Researcher: The target is a thioesterase from Paenibacillus, possibly a single domain. Its site spans helices, strands and adjoining loops.

Target sequence: MSNEQNLQWDELEARAQSSFWGYLGCELVHADEKEVILRLDAKAHHLNMIGIVHGGVLSSLLDNAMGIAASEYKQDPNIVTGSLNVNFLRPMKAGILEVRAHVVHATKRVLTLQGTVVNEHGELGTMATGTFHVRGQRAGG

Starting minibinder: SVEEMREALKRLREARSEISRALYEMLKEAEKEAREGGVSPEEVKELMHEIIRFQRFMMFFIFALRAIIKALE

Predicted complex (target, then binder):
Amino acid sequence: MSNEQNLQWDELEARAQSSFWGYLGCELVHADEKEVILRLDAKAHHLNMIGIVHGGVLSSLLDNAMGIAASEYKQDPNIVTGSLNVNFLRPMKAGILEVRAHVVHATKRVLTLQGTVVNEHGELGTMATGTFHVRGQRAGG
Amino acid sequence: SVEEMREALKRLREARSEISRALYEMLKEAEKEAREGGVSPEEVKELMHEIIRFQRFMMFFIFALRAIIKALE
Repeated sequence: MSNEQNLQWDELEARAQSSFWGYLGCELVHADEKEVILRLDAKAHHLNMIGIVHGGVLSSLLDNAMGIAASEYKQDPNIVTGSLNVNFLRPMKAGILEVRAHVVHATKRVLTLQGTVVNEHGELGTMATGTFHVRGQRAGG
Repeated sequence: SVEEMREALKRLREARSEISRALYEMLKEAEKEAREGGVSPEEVKELMHEIIRFQRFMMFFIFALRAIIKALE
């Protein structure tokens, strides 16, 4: 029988793995209050019909990275996306993608973030800005 | 007290951030060495996998601790 503490961690990990995070295949390689770095090994199912990484995949990577960066900055997991503006600068191929995000400006409840996606050669292929909001707690708690 | 637990969590997050930064810098150096023939690509992959395991564990561990502290408020 596994350690009971491991069972709690396993339950939380299973929830994340059964969610969009797990479906997408994101991996966190660095996080602190200054920046977040994710990696994705883009496979055939991440590509669009012309054989480049789907714009929706790139947008999802940036949304995930920015959301984690906002959460790290605020020390609060209750962060939701307000807006995401993505610029697709050049086609990105299958393989390792590295996604970076950082907070540019923050108020008590609204954060503005920037993010990028580069290929394994460090070539910039996608950039974005986004706004994220700290959700209010339900009254009566 | 709940406040003392919050301070301990803050210190834990700061330590995680320092370790995370050091591990990422180690990964970048290992990748550079692999390009220059100093380490094998397989060794770089193993390092990357260990970093991912660390990040995954720490993310969920900190999330669980935050939830516990919140339940005690």

Modeller: Structures and outcomes alike are computed predictions, not measurements. Every swap is in the binder, and each mutant is built on the running best and compared with it.

Researcher: Would arginine in place of Gln55, in helix 2, compromise the binder's hold?

Modeller: Likely yes. Glutamine hydrogen-bonds to the backbone of target Val29; arginine bonds to neighbouring Leu28 instead. The binder shifts and loses its salt bridges to target Glu72, suggesting the longer side chain fits poorly.

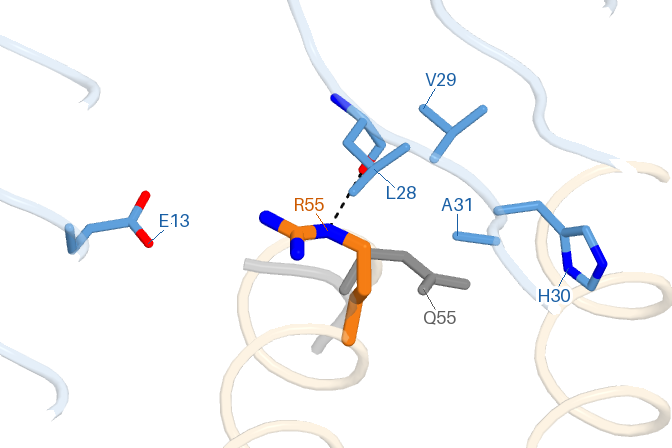
Arginine (orange) in place of Gln55 (gray), with target Leu28 and Val29 in blue. Only one of the repeated predictions is pictured each time, with dashes for its possible hydrogen bonds; the text follows the consensus of the predictions, so the two can differ.

Researcher: With tyrosine in place of Ser17 and glycine in place of Tyr24, in helix 1, does binding fall?

Modeller: Yes, predicted binding falls steeply. Ser17 lies against target Asp32, and Tyr24 against target Val29, His30 and Ile37. The mutant cannot be placed reliably; losing the ring is a plausible cause, but neither swap is isolated.

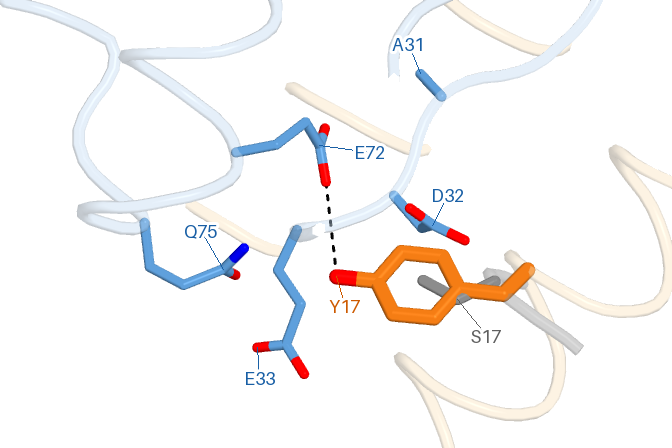
Tyrosine in place of Ser17, with target Asp32 and Glu33.

Researcher: Is tyrosine in place of both Gln55 and Phe60 worth pursuing?

Modeller: No, predicted binding is far worse. Tyr55 trades the backbone bond to target Val29 for one to Ala31, and Tyr60 loses contact with target Ala16. Added bulk at either position may be responsible.

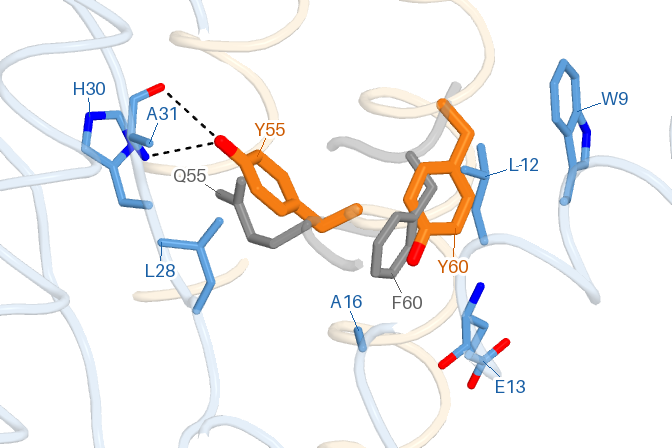
Tyrosines in place of Gln55 and Phe60, with target Leu12, Ala16 and Ala31.

Researcher: Could leucine in place of Ile52 and alanine in place of Phe63 tighten the hold?

Modeller: No, the modelled hold stays similar. Leucine rests against target Glu27 as isoleucine does. Alanine gives up the ring's contacts with target Leu12 and Pro77, which seem dispensable here.

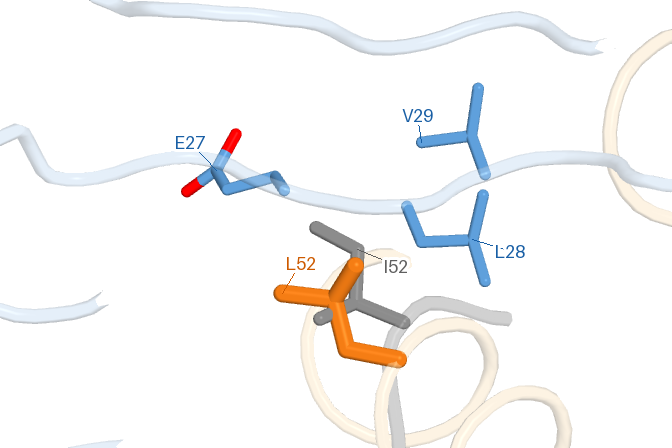
Leucine in place of Ile52, with target Glu27.

Researcher: Would asparagine in place of both Gln55 and Arg66 weaken the hold?

Modeller: Unlikely; it is predicted to tighten, and this mutant replaces the start as the running best. Asn55 hydrogen-bonds to the backbone of target Leu28 as well as Val29. Asn66 exchanges contact with target Pro77 for a backbone bond to Gln75. Short amides seem to suit this exposed backbone, though either swap could account for the gain.

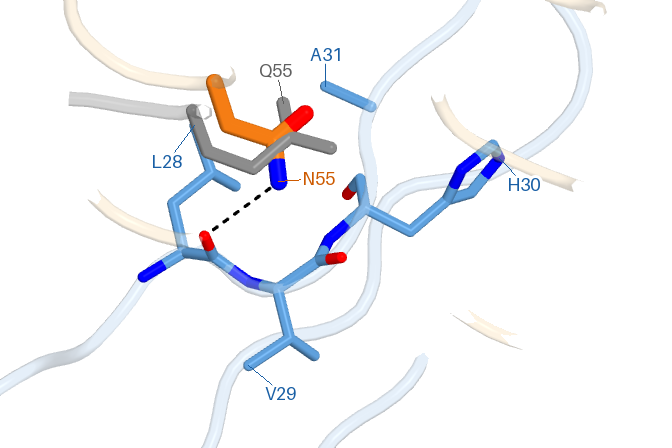
Asparagine in place of Gln55, with target Leu28 and Val29.

Researcher: Does binding drop with histidine in place of Ser17 and phenylalanine in place of Ala71?

Modeller: Yes, predicted binding drops. Histidine hydrogen-bonds to target Glu33 and Glu72 instead of Asp32, while Phe71, near the binder's end, loses alanine's contact with target Met1. Either change could matter.

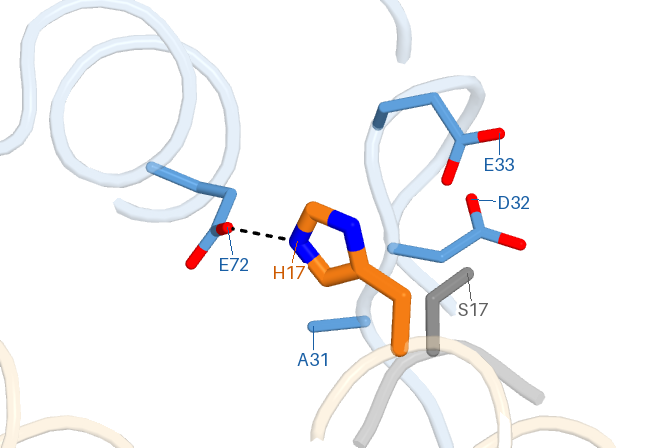
Histidine in place of Ser17, with target Asp32, Glu33 and Glu72.

Researcher: Is phenylalanine in place of Met48, in helix 2, worth taking further?

Modeller: Not for binding, which is predicted to stay level. The ring keeps methionine's contact with target Val29 and adds Glu27, so either nonpolar side chain appears to serve.

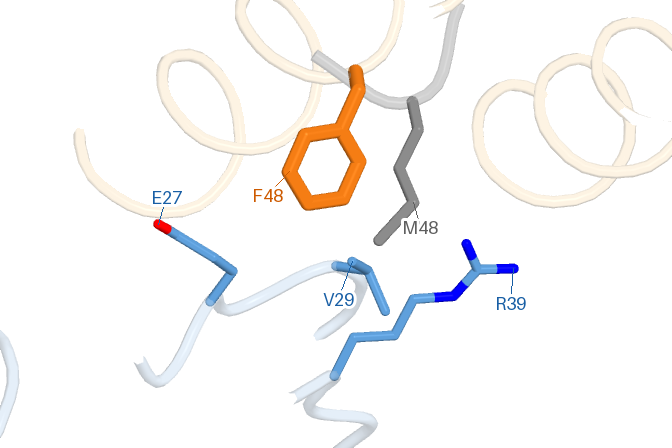
Phenylalanine in place of Met48, with target Glu27 and Val29.

Researcher: Could asparagine in place of Arg16, in helix 1, give a tighter hold?

Modeller: No, the predicted hold is looser. Arginine forms a salt bridge with target Glu72 and a backbone bond to Ala31. Asparagine only grazes Ala31, presumably lacking the reach as well as the charge.

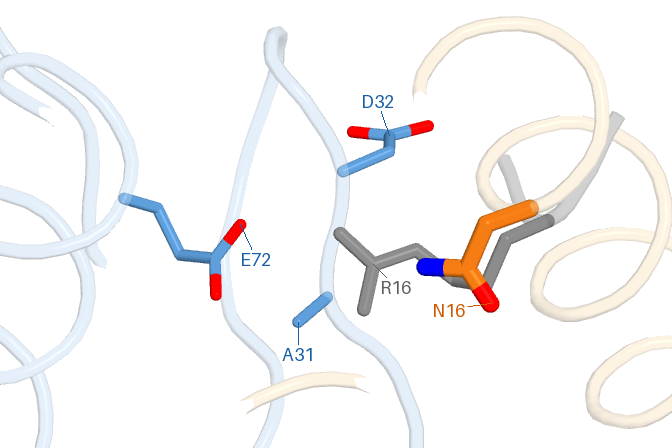
Asparagine in place of Arg16, with target Ala31 and Glu72.

Researcher: Would asparagine in place of Ser17 compromise the hold?

Modeller: Yes, that is the prediction. Asparagine still touches target Asp32 but loses serine's hydrogen bond to it, and binder Arg16 loses its bond to target Ala31. The small hydroxyl seems to fit better.

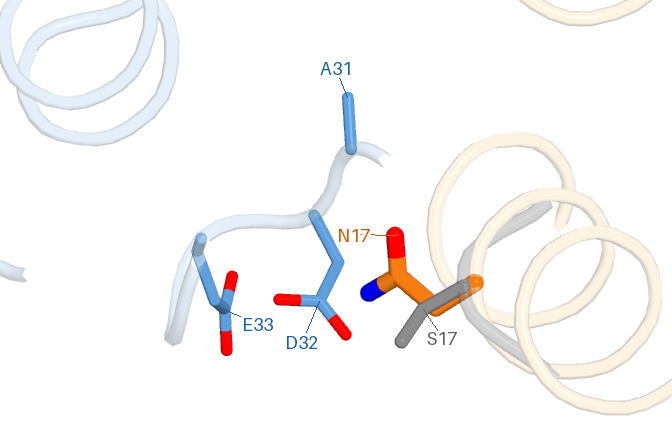
Asparagine in place of Ser17, with target Ala31 and Asp32.

Researcher: With isoleucine in place of Ser20 and glutamine in place of Tyr24, does binding go down?

Modeller: Yes, predicted binding drops sharply. Ser20 hydrogen-bonds to target His30 and Ala31, and Tyr24 to target Glu98 and Arg100. The mutant's placement is too uncertain to give new contacts, but isoleucine lacks a hydroxyl and glutamine a ring, and either could be costly.

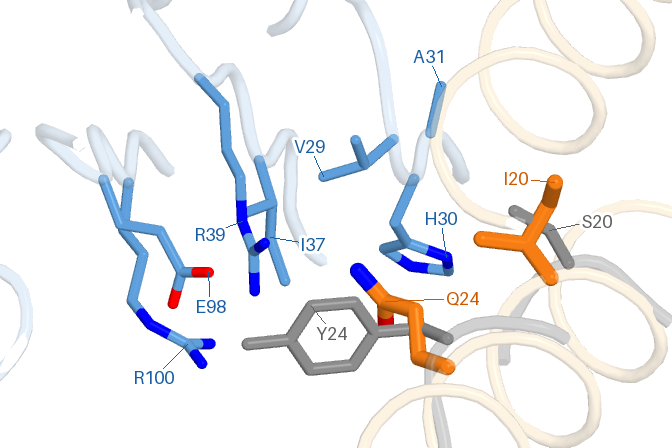
Isoleucine in place of Ser20 and glutamine in place of Tyr24, overlaid on the earlier design's pose, with target His30, Glu98 and Arg100.

Researcher: Is glutamate in place of Tyr24 worth pursuing?

Modeller: No, it is expected to bind far worse. Glutamate forms a salt bridge with target Arg100 but loses tyrosine's packing against Val29, Ile37 and Glu98. A charge pair apparently cannot replace a ring covering this partly nonpolar patch.

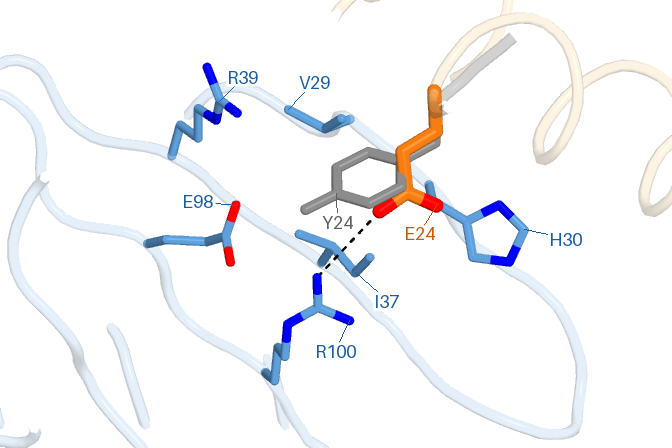
Glutamate in place of Tyr24, with target Val29, Ile37, Glu98 and Arg100.

Researcher: Could tyrosine in place of Arg16 and histidine in place of Met48 strengthen the hold?

Modeller: No, the modelled hold is much looser. Tyr16 loses the salt bridge to target Glu72 and only brushes Ala31. His48 exchanges packing against target Val29 for a hydrogen bond to Glu27. Both may contribute.

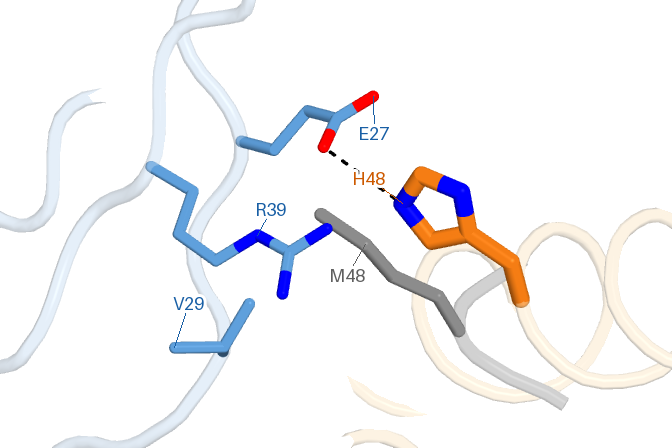
Histidine in place of Met48, with target Glu27 and Val29.

Researcher: Would isoleucine in place of Arg56, in helix 2, loosen the hold?

Modeller: Unlikely; the predicted hold tightens, making this the running best. Arginine's salt bridge to target Glu13 gives way to packing against target Trp9 and Leu28. Covering these hydrophobic side chains seems worth more than the charge pair.

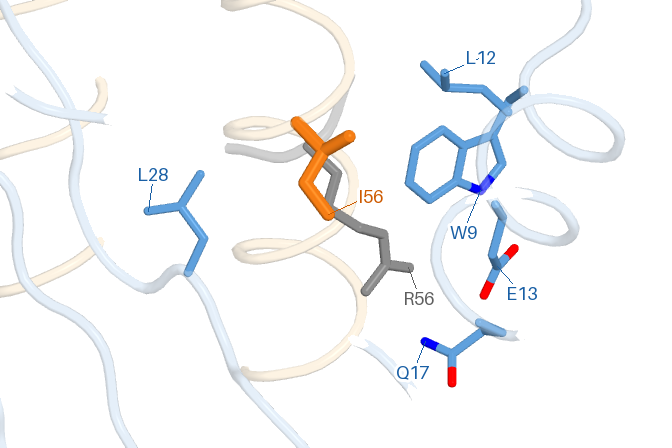
Isoleucine in place of Arg56, with target Trp9, Glu13 and Leu28.

Researcher: Does binding decline with serine in place of Ile52 and leucine in place of Ile62?

Modeller: No, predicted binding rises, and both swaps join the running best. Where isoleucine only rests against target Glu27, serine hydrogen-bonds to it and to the backbone of target Leu28. Binder position 62 skims target Gln75 either way. That points to serine, although no mutant isolates it.

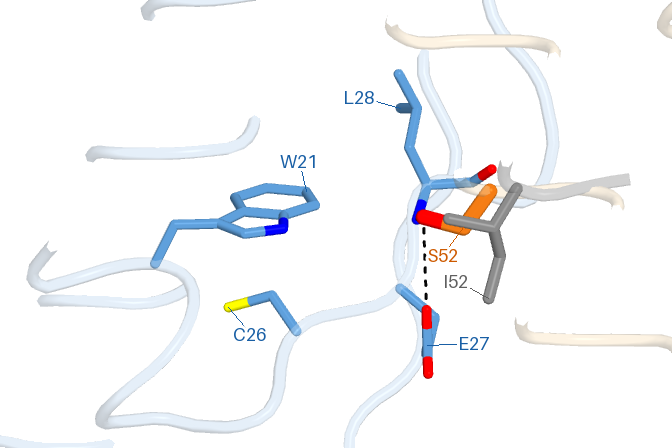
Serine in place of Ile52, with target Glu27 and Leu28.

Researcher: Is aspartate in place of Glu31, with leucine in place of Arg53, worth pursuing?

Modeller: Not for binding; the prediction is about unchanged. Aspartate, in helix 1, keeps the salt bridge to target Arg39. Leucine, in helix 2, loses the bridge to target Glu13 but gains contact with Trp9, perhaps an even trade.

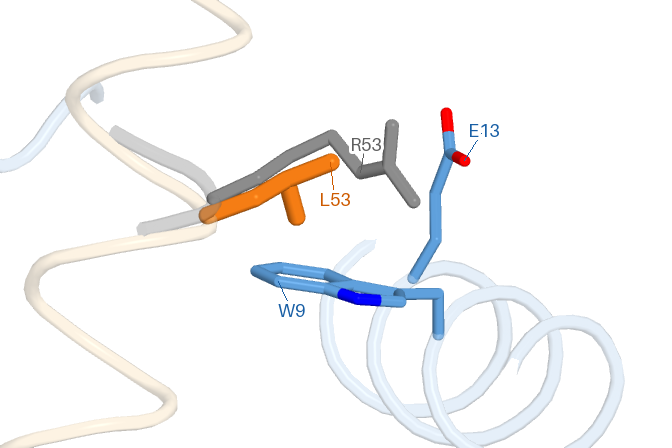
Leucine in place of Arg53, with target Trp9 and Glu13.

Researcher: Could asparagine in place of both Arg16 and Arg53 tighten the hold?

Modeller: No, the computed hold stays similar. The salt bridges to target Glu72 and Glu13 disappear, leaving slight contact with Ala31 and packing against Glu13. The contacts don't explain why Asn16 is tolerated here but costly earlier.

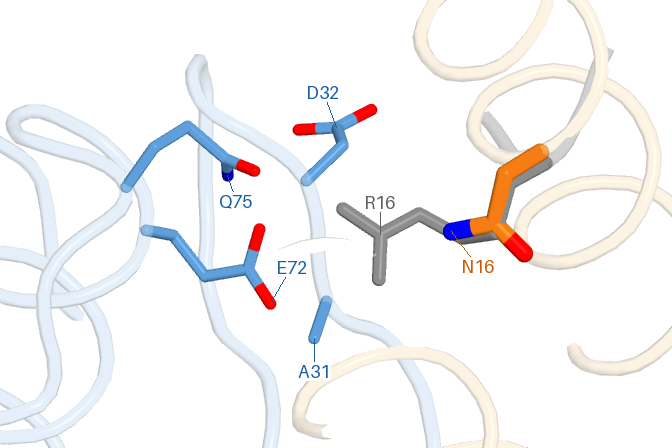
Asparagine in place of Arg16, with target Ala31, Glu72 and Gln75.

Researcher: Would tyrosine in place of Phe57, in helix 2, compromise the hold?

Modeller: Unlikely; it is expected to stay about the same. Either ring lies against target Trp9, and the hydroxyl seems to add little.

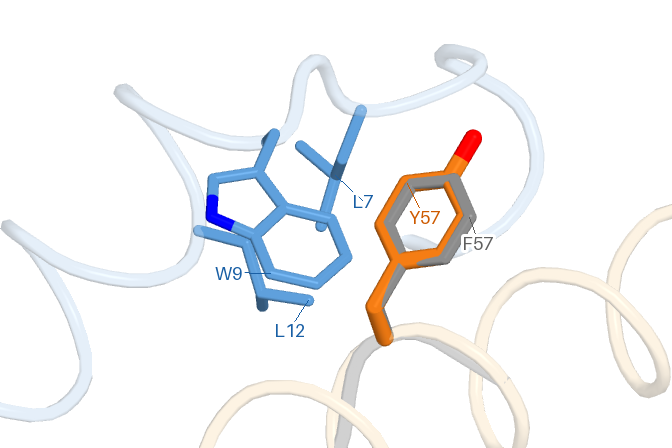
Tyrosine in place of Phe57, with target Trp9.

Researcher: Which design is best overall?

Modeller: The one carrying Ser52, Asn55, Ile56, Leu62 and Asn66. It is predicted to bind far better than the start, with a confidently modelled interface.

Its sequence: SVEEMREALKRLREARSEISRALYEMLKEAEKEAREGGVSPEEVKELMHEISRFNIFMMFFLFALNAIIKALE

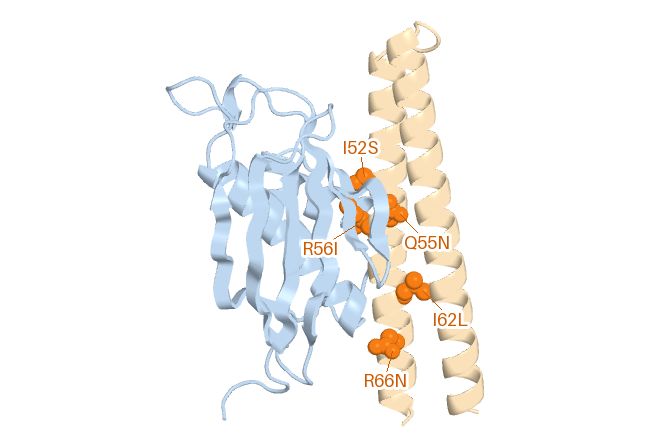
The final complex, with the target pale blue, the binder pale orange and side chains that differ from the start as orange spheres.

Researcher: What does this target want from a binder?

Modeller: On helix 1, the predictions favor tyrosine at 24, covering target Val29, His30 and Ile37 while bonding to Glu98 and Arg100. They favor serine at 17 for target Asp32 and, less certainly, at 20 for target His30 and Ala31. Arginine at 16 reaches target Glu72, though its value depends on the surrounding sequence.

On helix 2, they favor a hydrophobic residue at 56, where isoleucine meets target Trp21 and Leu28 in the final design. Paired swaps suggest short polar side chains at 52, 55 and 66, bonding to the backbone of target Leu28, Val29 and Gln75. Binder positions 31, 48, 53, 57 and 63 tolerate some change.

The predictions argue against removing the ring at 24, enlarging Ser17, or putting a long or bulky side chain at 55.